The target was an endonuclease domain-containing protein from Candidatus Binatus sp., and the sequence used may be just one domain of it. Its binding site combined a helical surface with neighbouring loops rich in basic side chains.

Target sequence: MPSLTLSEQKNPELIRRAMELRQNMTPEERVIWNELRGNRLGAHFRRQQPLAPYIVDFYCHAAHLVVEIDGSPHRDQQGYDRVRDDYLMRRGIQVLRLSNESVRNDLASAIASIRAALRRKDPNP

Starting design, a 63-residue minibinder: MSEAEKLLYEIVKMYGMDYNKLVAAFKKGEKAARKYLASKISEGVDELYGDIKMILEIMEAEQ

Computed backbone of the complex, before any changes:
């Protein structure tokens, strides 16, 4: 299996950027983080996690699951998102994408999607 | 001074840590490192642990 370990993230500028993003999260990111932090869904997530060359919104290592919130200032990034998703998928990481609208207007459904993705990623890594 | 070392000093200053105690805690292992960080910040220990561990690995590789 491809591995995205912390040793593959040997870039201080990527680390600095991740720290900045954690300080400047969007409202939708804050809402989701409040639901994920402290193992509240029974899984450990990290926010704004460097997975070189990318920084992902939320990452659960045990489930090999990335959760991304669409509609951030990354406009016209559908092609970029596809390239990133393919890169992560080739390394065994599933990407679940949530819209800002779903987070704002139907948080329960957004959280249910995350729970479902966690259940589907039940191979022991 | 490398960029990784500059970043580590910035973190130490930002959170009011002691550089030598931080490095020593990480040398003892994850449990000790997390305990030290938790004594300095109220949230974000997981992310900060990961950041500092990676910075220290970069610094070690530069030697």
């Amino acid at each position: 299996m491809p591995s995205l370990t912390l040793s593959e993230q040997k870039n201080p500028e990527l680390i600095r950027r991740a720290m900045e993003l954690r300080q400047n999260m969007t409202p939708e990111e804050r809402v989701i983080w409040n639901e994920l932090r402290g193992n509240r869904l029974g899984a450990h997530f990290r926010r704004q996690q460097p997975l070189a060359p990318y920084i992902v919104d939320f990452y659960c290592h045990a489930a090999h699951l990335v959760v991304e919130i669409d509609g951030s200032p990354h406009r016209d990034q559908q092609g970029y998102d596809r390239v990133r998703d393919d890169y992560l998928m080739r390394r065994g990481i599933q990407v679940l994408r949530l819209s800002n609208e779903s987070v704002r207007n139907d948080l329960a459904s957004a959280i249910a999607s995350i729970r479902a993705a966690l259940r589907r990623k039940d191979p022991n890594p | 001074m490398s960029e990784a070392e500059k970043l580590l000093y910035e973190i130490v200053k930002m959170y009011g840590m002691d550089y030598n105690k931080l490095v020593a805690a990480f040398k003892k292992g994850e449990k000790a490192a997390r305990k030290y960080l938790a004594s300095k910040i109220s949230e974000g220990v997981d992310e900060l642990y990961g950041d500092i561990k990676m910075i220290l690995e970069i610094m070690e590789a530069e030697q």

From the binder's first helix, E3 rested on target P12, near the like-charged E13. Binder L7 lay against target P12, I15 and R16, E10 formed a salt bridge with R16, and I11 touched M19. From the binder's fourth helix, D46 hydrogen-bonded to target H44, E47 engaged R22 and R47, and D51 paired with R22. Binder D51, M54 and I55 gathered around target I15, while I58 covered K10 to P12.

All structures and changes in binding described here were computed, not measured. Each round mutated the incumbent, the best design so far, and was judged against it.

In round 1, E10W/M54T made the design a poorer predicted binder than the incumbent. The variant could not be placed reliably on the target, so its contacts were unknown. Tryptophan could not keep the salt bridge to target R16, and threonine shortened a side chain that had reached Q9 and I15. Either might have mattered.

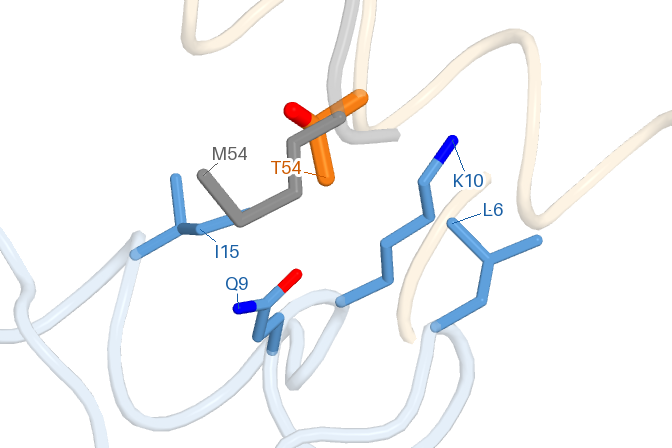
M54T beside target Q9, K10 and I15, with the old side chain gray, the new one orange and target residues blue. In every panel, a dashed line is a polar contact in that particular model; the text follows the consensus of the predictions, so the two can differ.

Round 2, E10V/D51S/M54L, appeared to impair predicted binding severely. No trustworthy bound structure emerged. The mutations removed the carboxylates that had paired with target R16 and R22, a plausible cost on so basic a surface, though the branched leucine at binder position 54 could also have contributed.

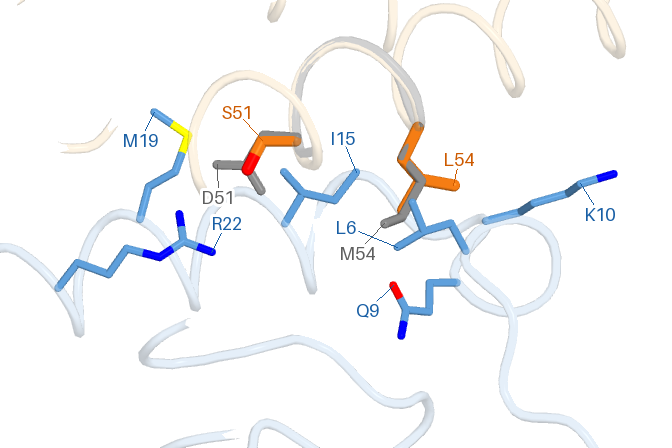
D51S and M54L near target Q9, I15 and R22, with the variant laid onto the earlier design's pose.

In round 3, L7Y/E47D/D51I came out far behind the incumbent in the prediction. Its placement was also uncertain. Tyrosine put a bulky ring where leucine had fitted against target P12, I15 and R16, aspartate shortened the acid facing R47, and isoleucine removed a partner for R22. Their effects could not be separated.

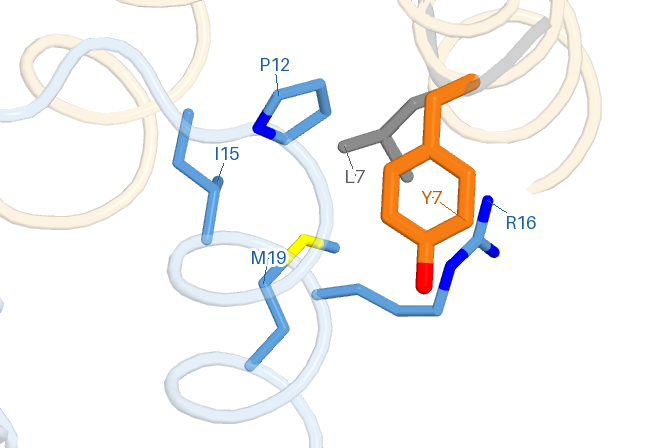
L7Y near target P12, I15 and R16, with the variant laid onto the earlier design's pose.

The round 4 variant, E10V/R34E/D51E, was predicted to be much the weaker binder. Binder R34, in the third helix, had sat near target R46, so reversing its charge could in principle have relieved repulsion. But valine gave up the bridge to R16, and glutamate lengthened the acid facing R22. Without a dependable model of the complex, the cause stayed open.

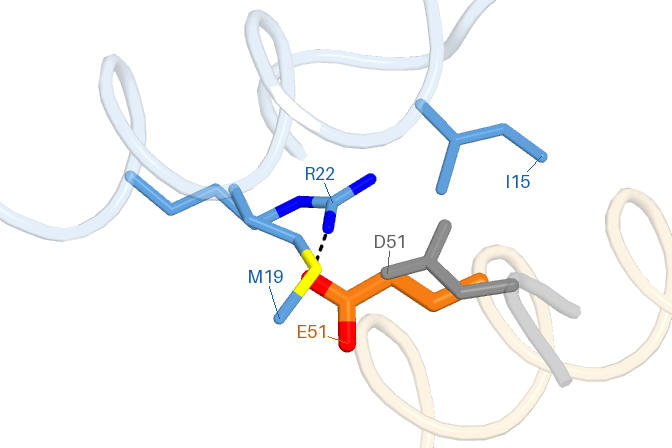
D51E beside target I15, M19 and R22.

With E3D/E47Y/I55L in place in round 5, predicted binding fell. The binding mode was unresolved. Tyrosine removed the charge that had paired with target R47, perhaps the most disruptive change, while the other mutations reshaped side chains touching target P12 and I15.

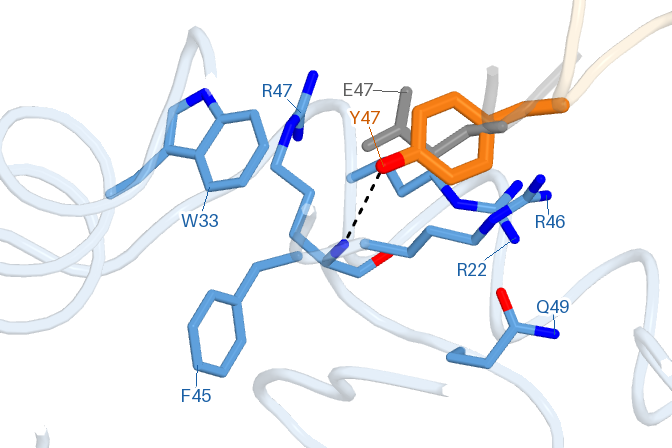
E47Y among target R22, W33, R46 and R47.

In round 6, D51S alone made the design a poorer predicted binder. Although this variant also lacked a reliable placement, the loss belonged to a single mutation. Aspartate had touched target I15 while pairing with R22, and serine is smaller and neutral. That suggested a real role for the salt bridge.

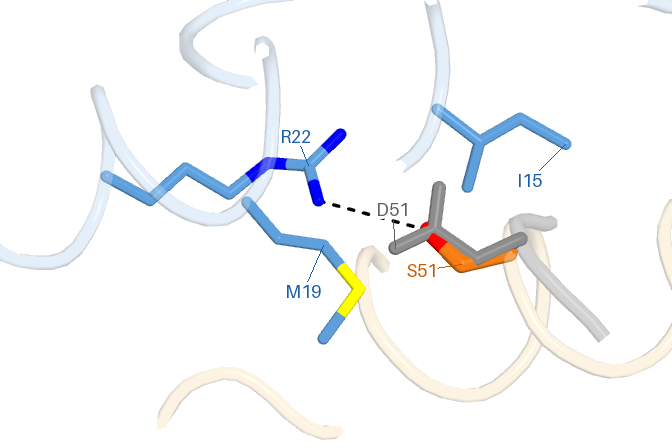
D51S facing target I15, M19 and R22.

Round 7, D51N/M54L/I55V, appeared to impair computed binding sharply. Asparagine keeps aspartate's shape without its charge, so the result agreed with a need for an acid opposite target R22. However, the other mutations altered the packing around target I15, and no convincing complex was available to tell the effects apart.

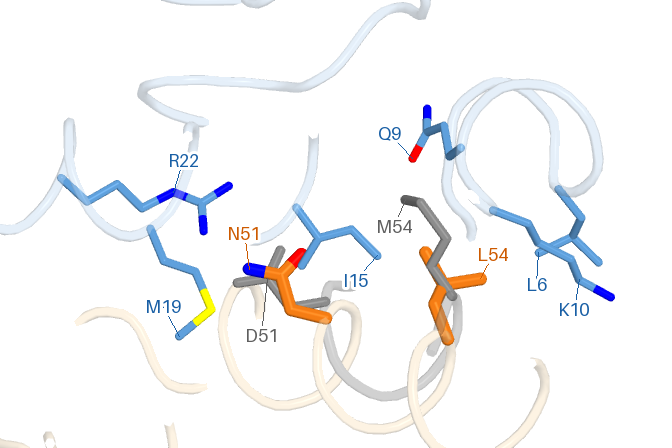
M54L and D51N near target Q9, I15 and R22.

Tested alone in round 8, E47D came out ahead in the prediction and became the incumbent. Glutamate had lain against target R22 and R47 but formed a salt bridge only with R47. Aspartate bridged to both, while giving up a hydrogen bond to the R47 backbone. Elsewhere, binder M54 lost touch with target Q9. The shorter side chain probably held its charge in a better spot between the arginines. E47D had also been part of round 3, a reminder that a losing combination can conceal a useful mutation.

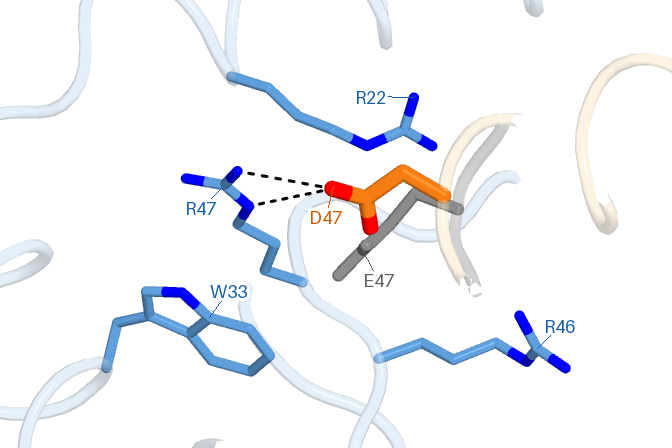
E47D among target R22, W33, R46 and R47.

The round 9 variant, M54T/A61E, was predicted to be about as good a binder as the incumbent, which stayed. Binder M54 had been touching target I15 and P50, whereas threonine touched I15 and K10. Farther along the fourth helix, glutamate formed a salt bridge with K10 where alanine had made no lasting contact. These changes brought no clear net gain.

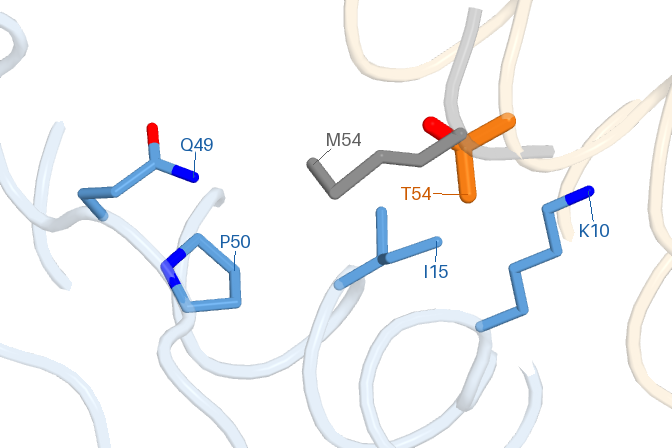
M54T near target K10, I15 and P50.

With only A61E in place in round 10, predicted binding stayed level, and the mutation was not kept. The glutamate again paired with target K10 and also lay against it. An exposed salt bridge near a helix end may barely repay the cost of shedding water and ordering flexible side chains.

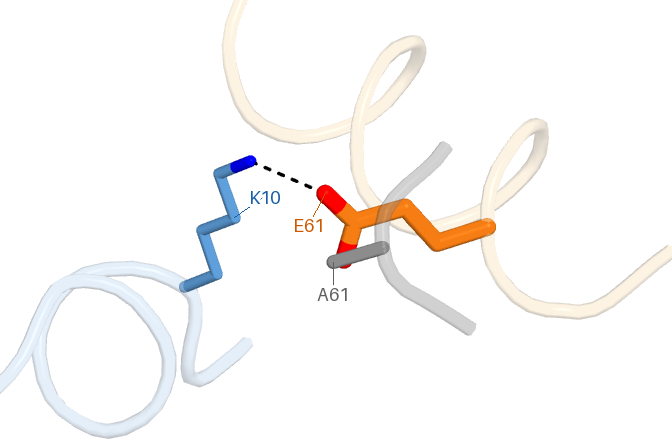
A61E next to target K10.

In round 11, D47S/G50A/I55V made the design a far poorer predicted binder. Its position on the target was uncertain. Serine removed the charge shared by target R22 and R47, a likely cost given round 8. Yet alanine also added a methyl group near R46, and valine trimmed a side chain touching I15, so the blame could not be assigned.

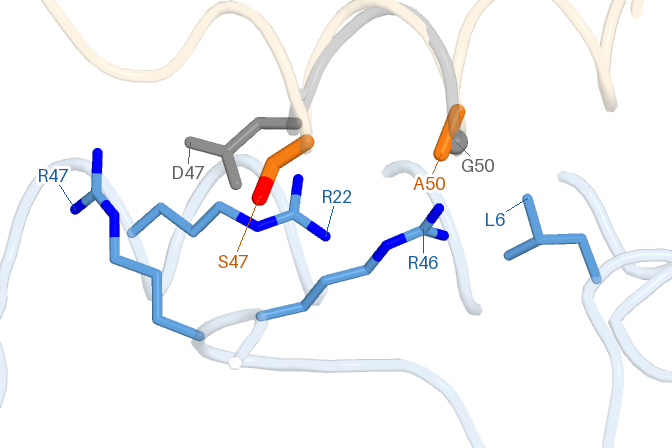
D47S and G50A near target R22, R46 and R47.

Round 12, G50Y/A61E, appeared to improve predicted binding, and both mutations were carried forward. Binder G50 had only grazed target R46, whereas tyrosine lay against it. E61 paired with target K10 as before, and binder R34 was no longer close to the like-charged R46. Because A61E alone had been neutral on the same incumbent, tyrosine was the likely source of the gain. An aromatic ring offers a broad surface for an arginine to rest on, and replacing glycine can also steady a helix.

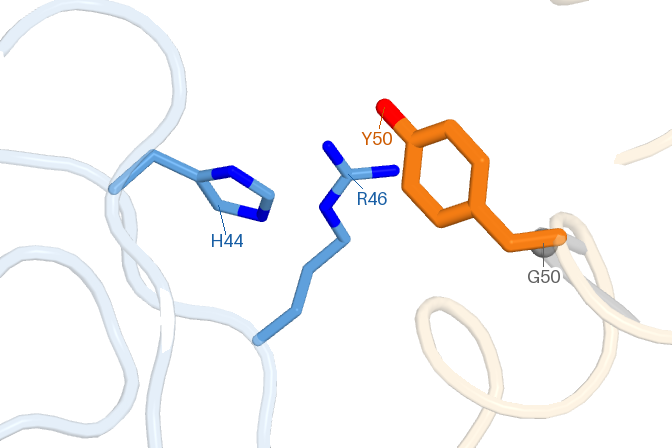
G50Y beside target H44 and R46.

In round 13, M17F came out level with the incumbent in the prediction and was set aside. This position lay in a binder loop, and neither side chain made lasting contact with the target. Extra aromatic surface presumably had nothing on the target to engage.

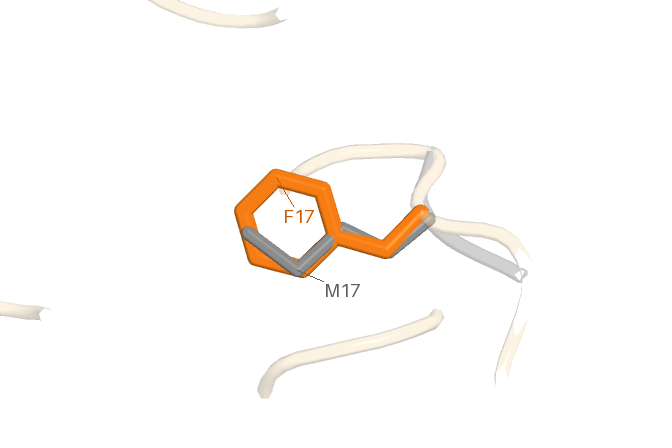
M17F, with no target residue close enough to be drawn.

The round 14 variant, D47E/Y50E, was predicted to be the weaker binder. E47 kept the salt bridge to target R47 but lost the one to R22, reversing the change of round 8. E50 still touched target R46 and gained a salt bridge with it, and binder E57 paired with target K10. These new pairings evidently did not make up for the longer acid, the missing ring, or both.

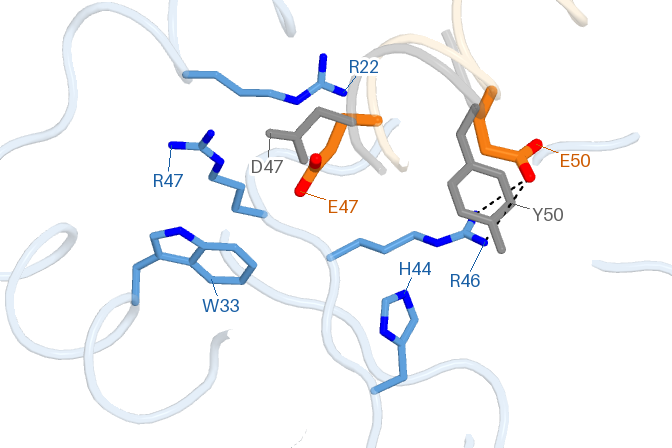
D47E and Y50E among target R22, H44, R46 and R47.

With K28E/S42K/M54T in place in round 15, predicted binding rose, and this variant became the incumbent. Binder positions 28, in the second helix, and 42, in a loop, had no lasting target contact before or after. M54 had been touching target S7 and I15, while T54 touched K10 and I15, and binder E57 gained a salt bridge with K10. The smaller threonine may have made room for that lysine. However, M54T had brought no gain in round 9, and the E57 bridge had also appeared in round 14, so the contacts did not fully explain the result.

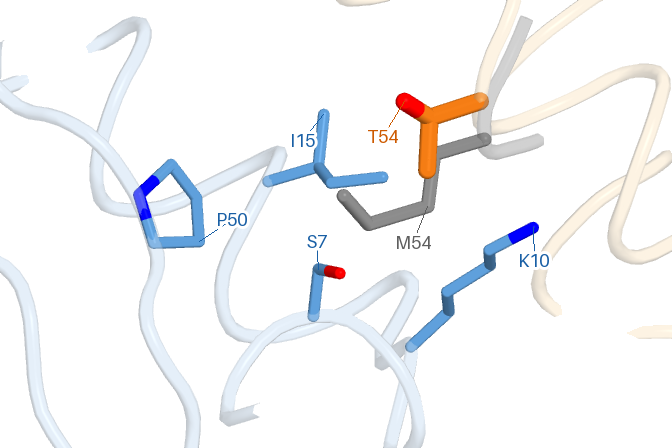
M54T near target S7, K10 and I15.

In round 16, E3P/Y50L/I55V made the design a poorer predicted binder. Proline kept the contact with target P12 and removed the like charge near E13, and valine still touched I15. Leucine retained target R46 but not H44, which tyrosine had also been reaching, and binder D46 lost its hydrogen bond to H44. New contacts from binder Y15 to target Q23 and from D51 to M19 did not compensate. A looser hold on the H44 loop was one plausible cause, though no mutation was isolated.

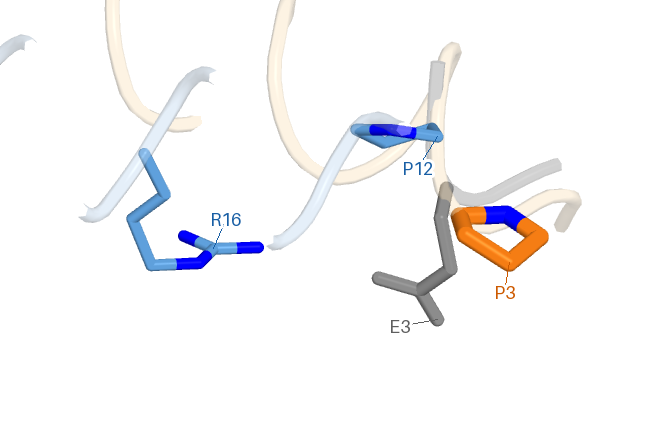
E3P beside target P12 and R16.

The best design overall was the round 15 variant, carrying K28E/S42K/E47D/G50Y/M54T/A61E. It was predicted to bind far better than the start, with a confidently modelled interface.

Final design: MSEAEKLLYEIVKMYGMDYNKLVAAFKEGEKAARKYLASKIKEGVDDLYYDIKTILEIMEEEQ

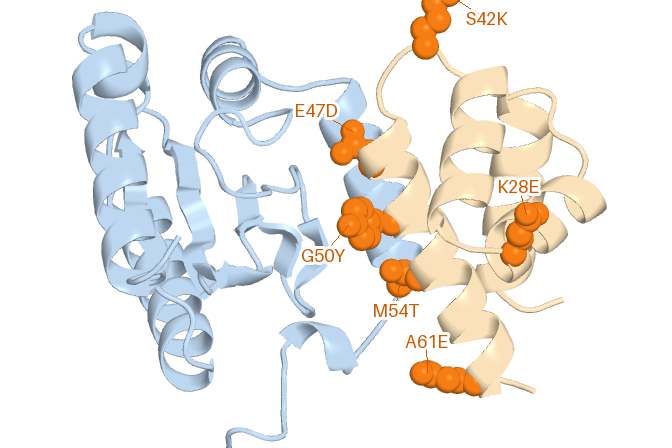
The whole final complex, with the target pale blue, the binder pale orange and the side chains that differ from the start as orange spheres.

For this target, the predictions favored well-placed acids around a hydrophobic patch. The clearest preferences were aspartate at binder position 47, reaching target R22 and R47, and aspartate at 51, facing R22. Tyrosine at 50 suited target H44 and R46, beside the hydrogen bond from binder D46. Binder L7, I11, I55 and I58 covered the patch formed by target P12, I15 and M19, and E10 paired with R16, although none of these was tested alone. Around target K10, the favored design placed threonine at 54 and glutamates at 57 and 61, but the E61 bridge gave no gain by itself.

The predictions argued against neutralizing binder position 51 or lengthening the acid at 47. Less directly, they also disfavored removing the charge at 10 or 47 and giving up the ring at 50. Where a charge sat seemed to matter more than simply adding salt bridges.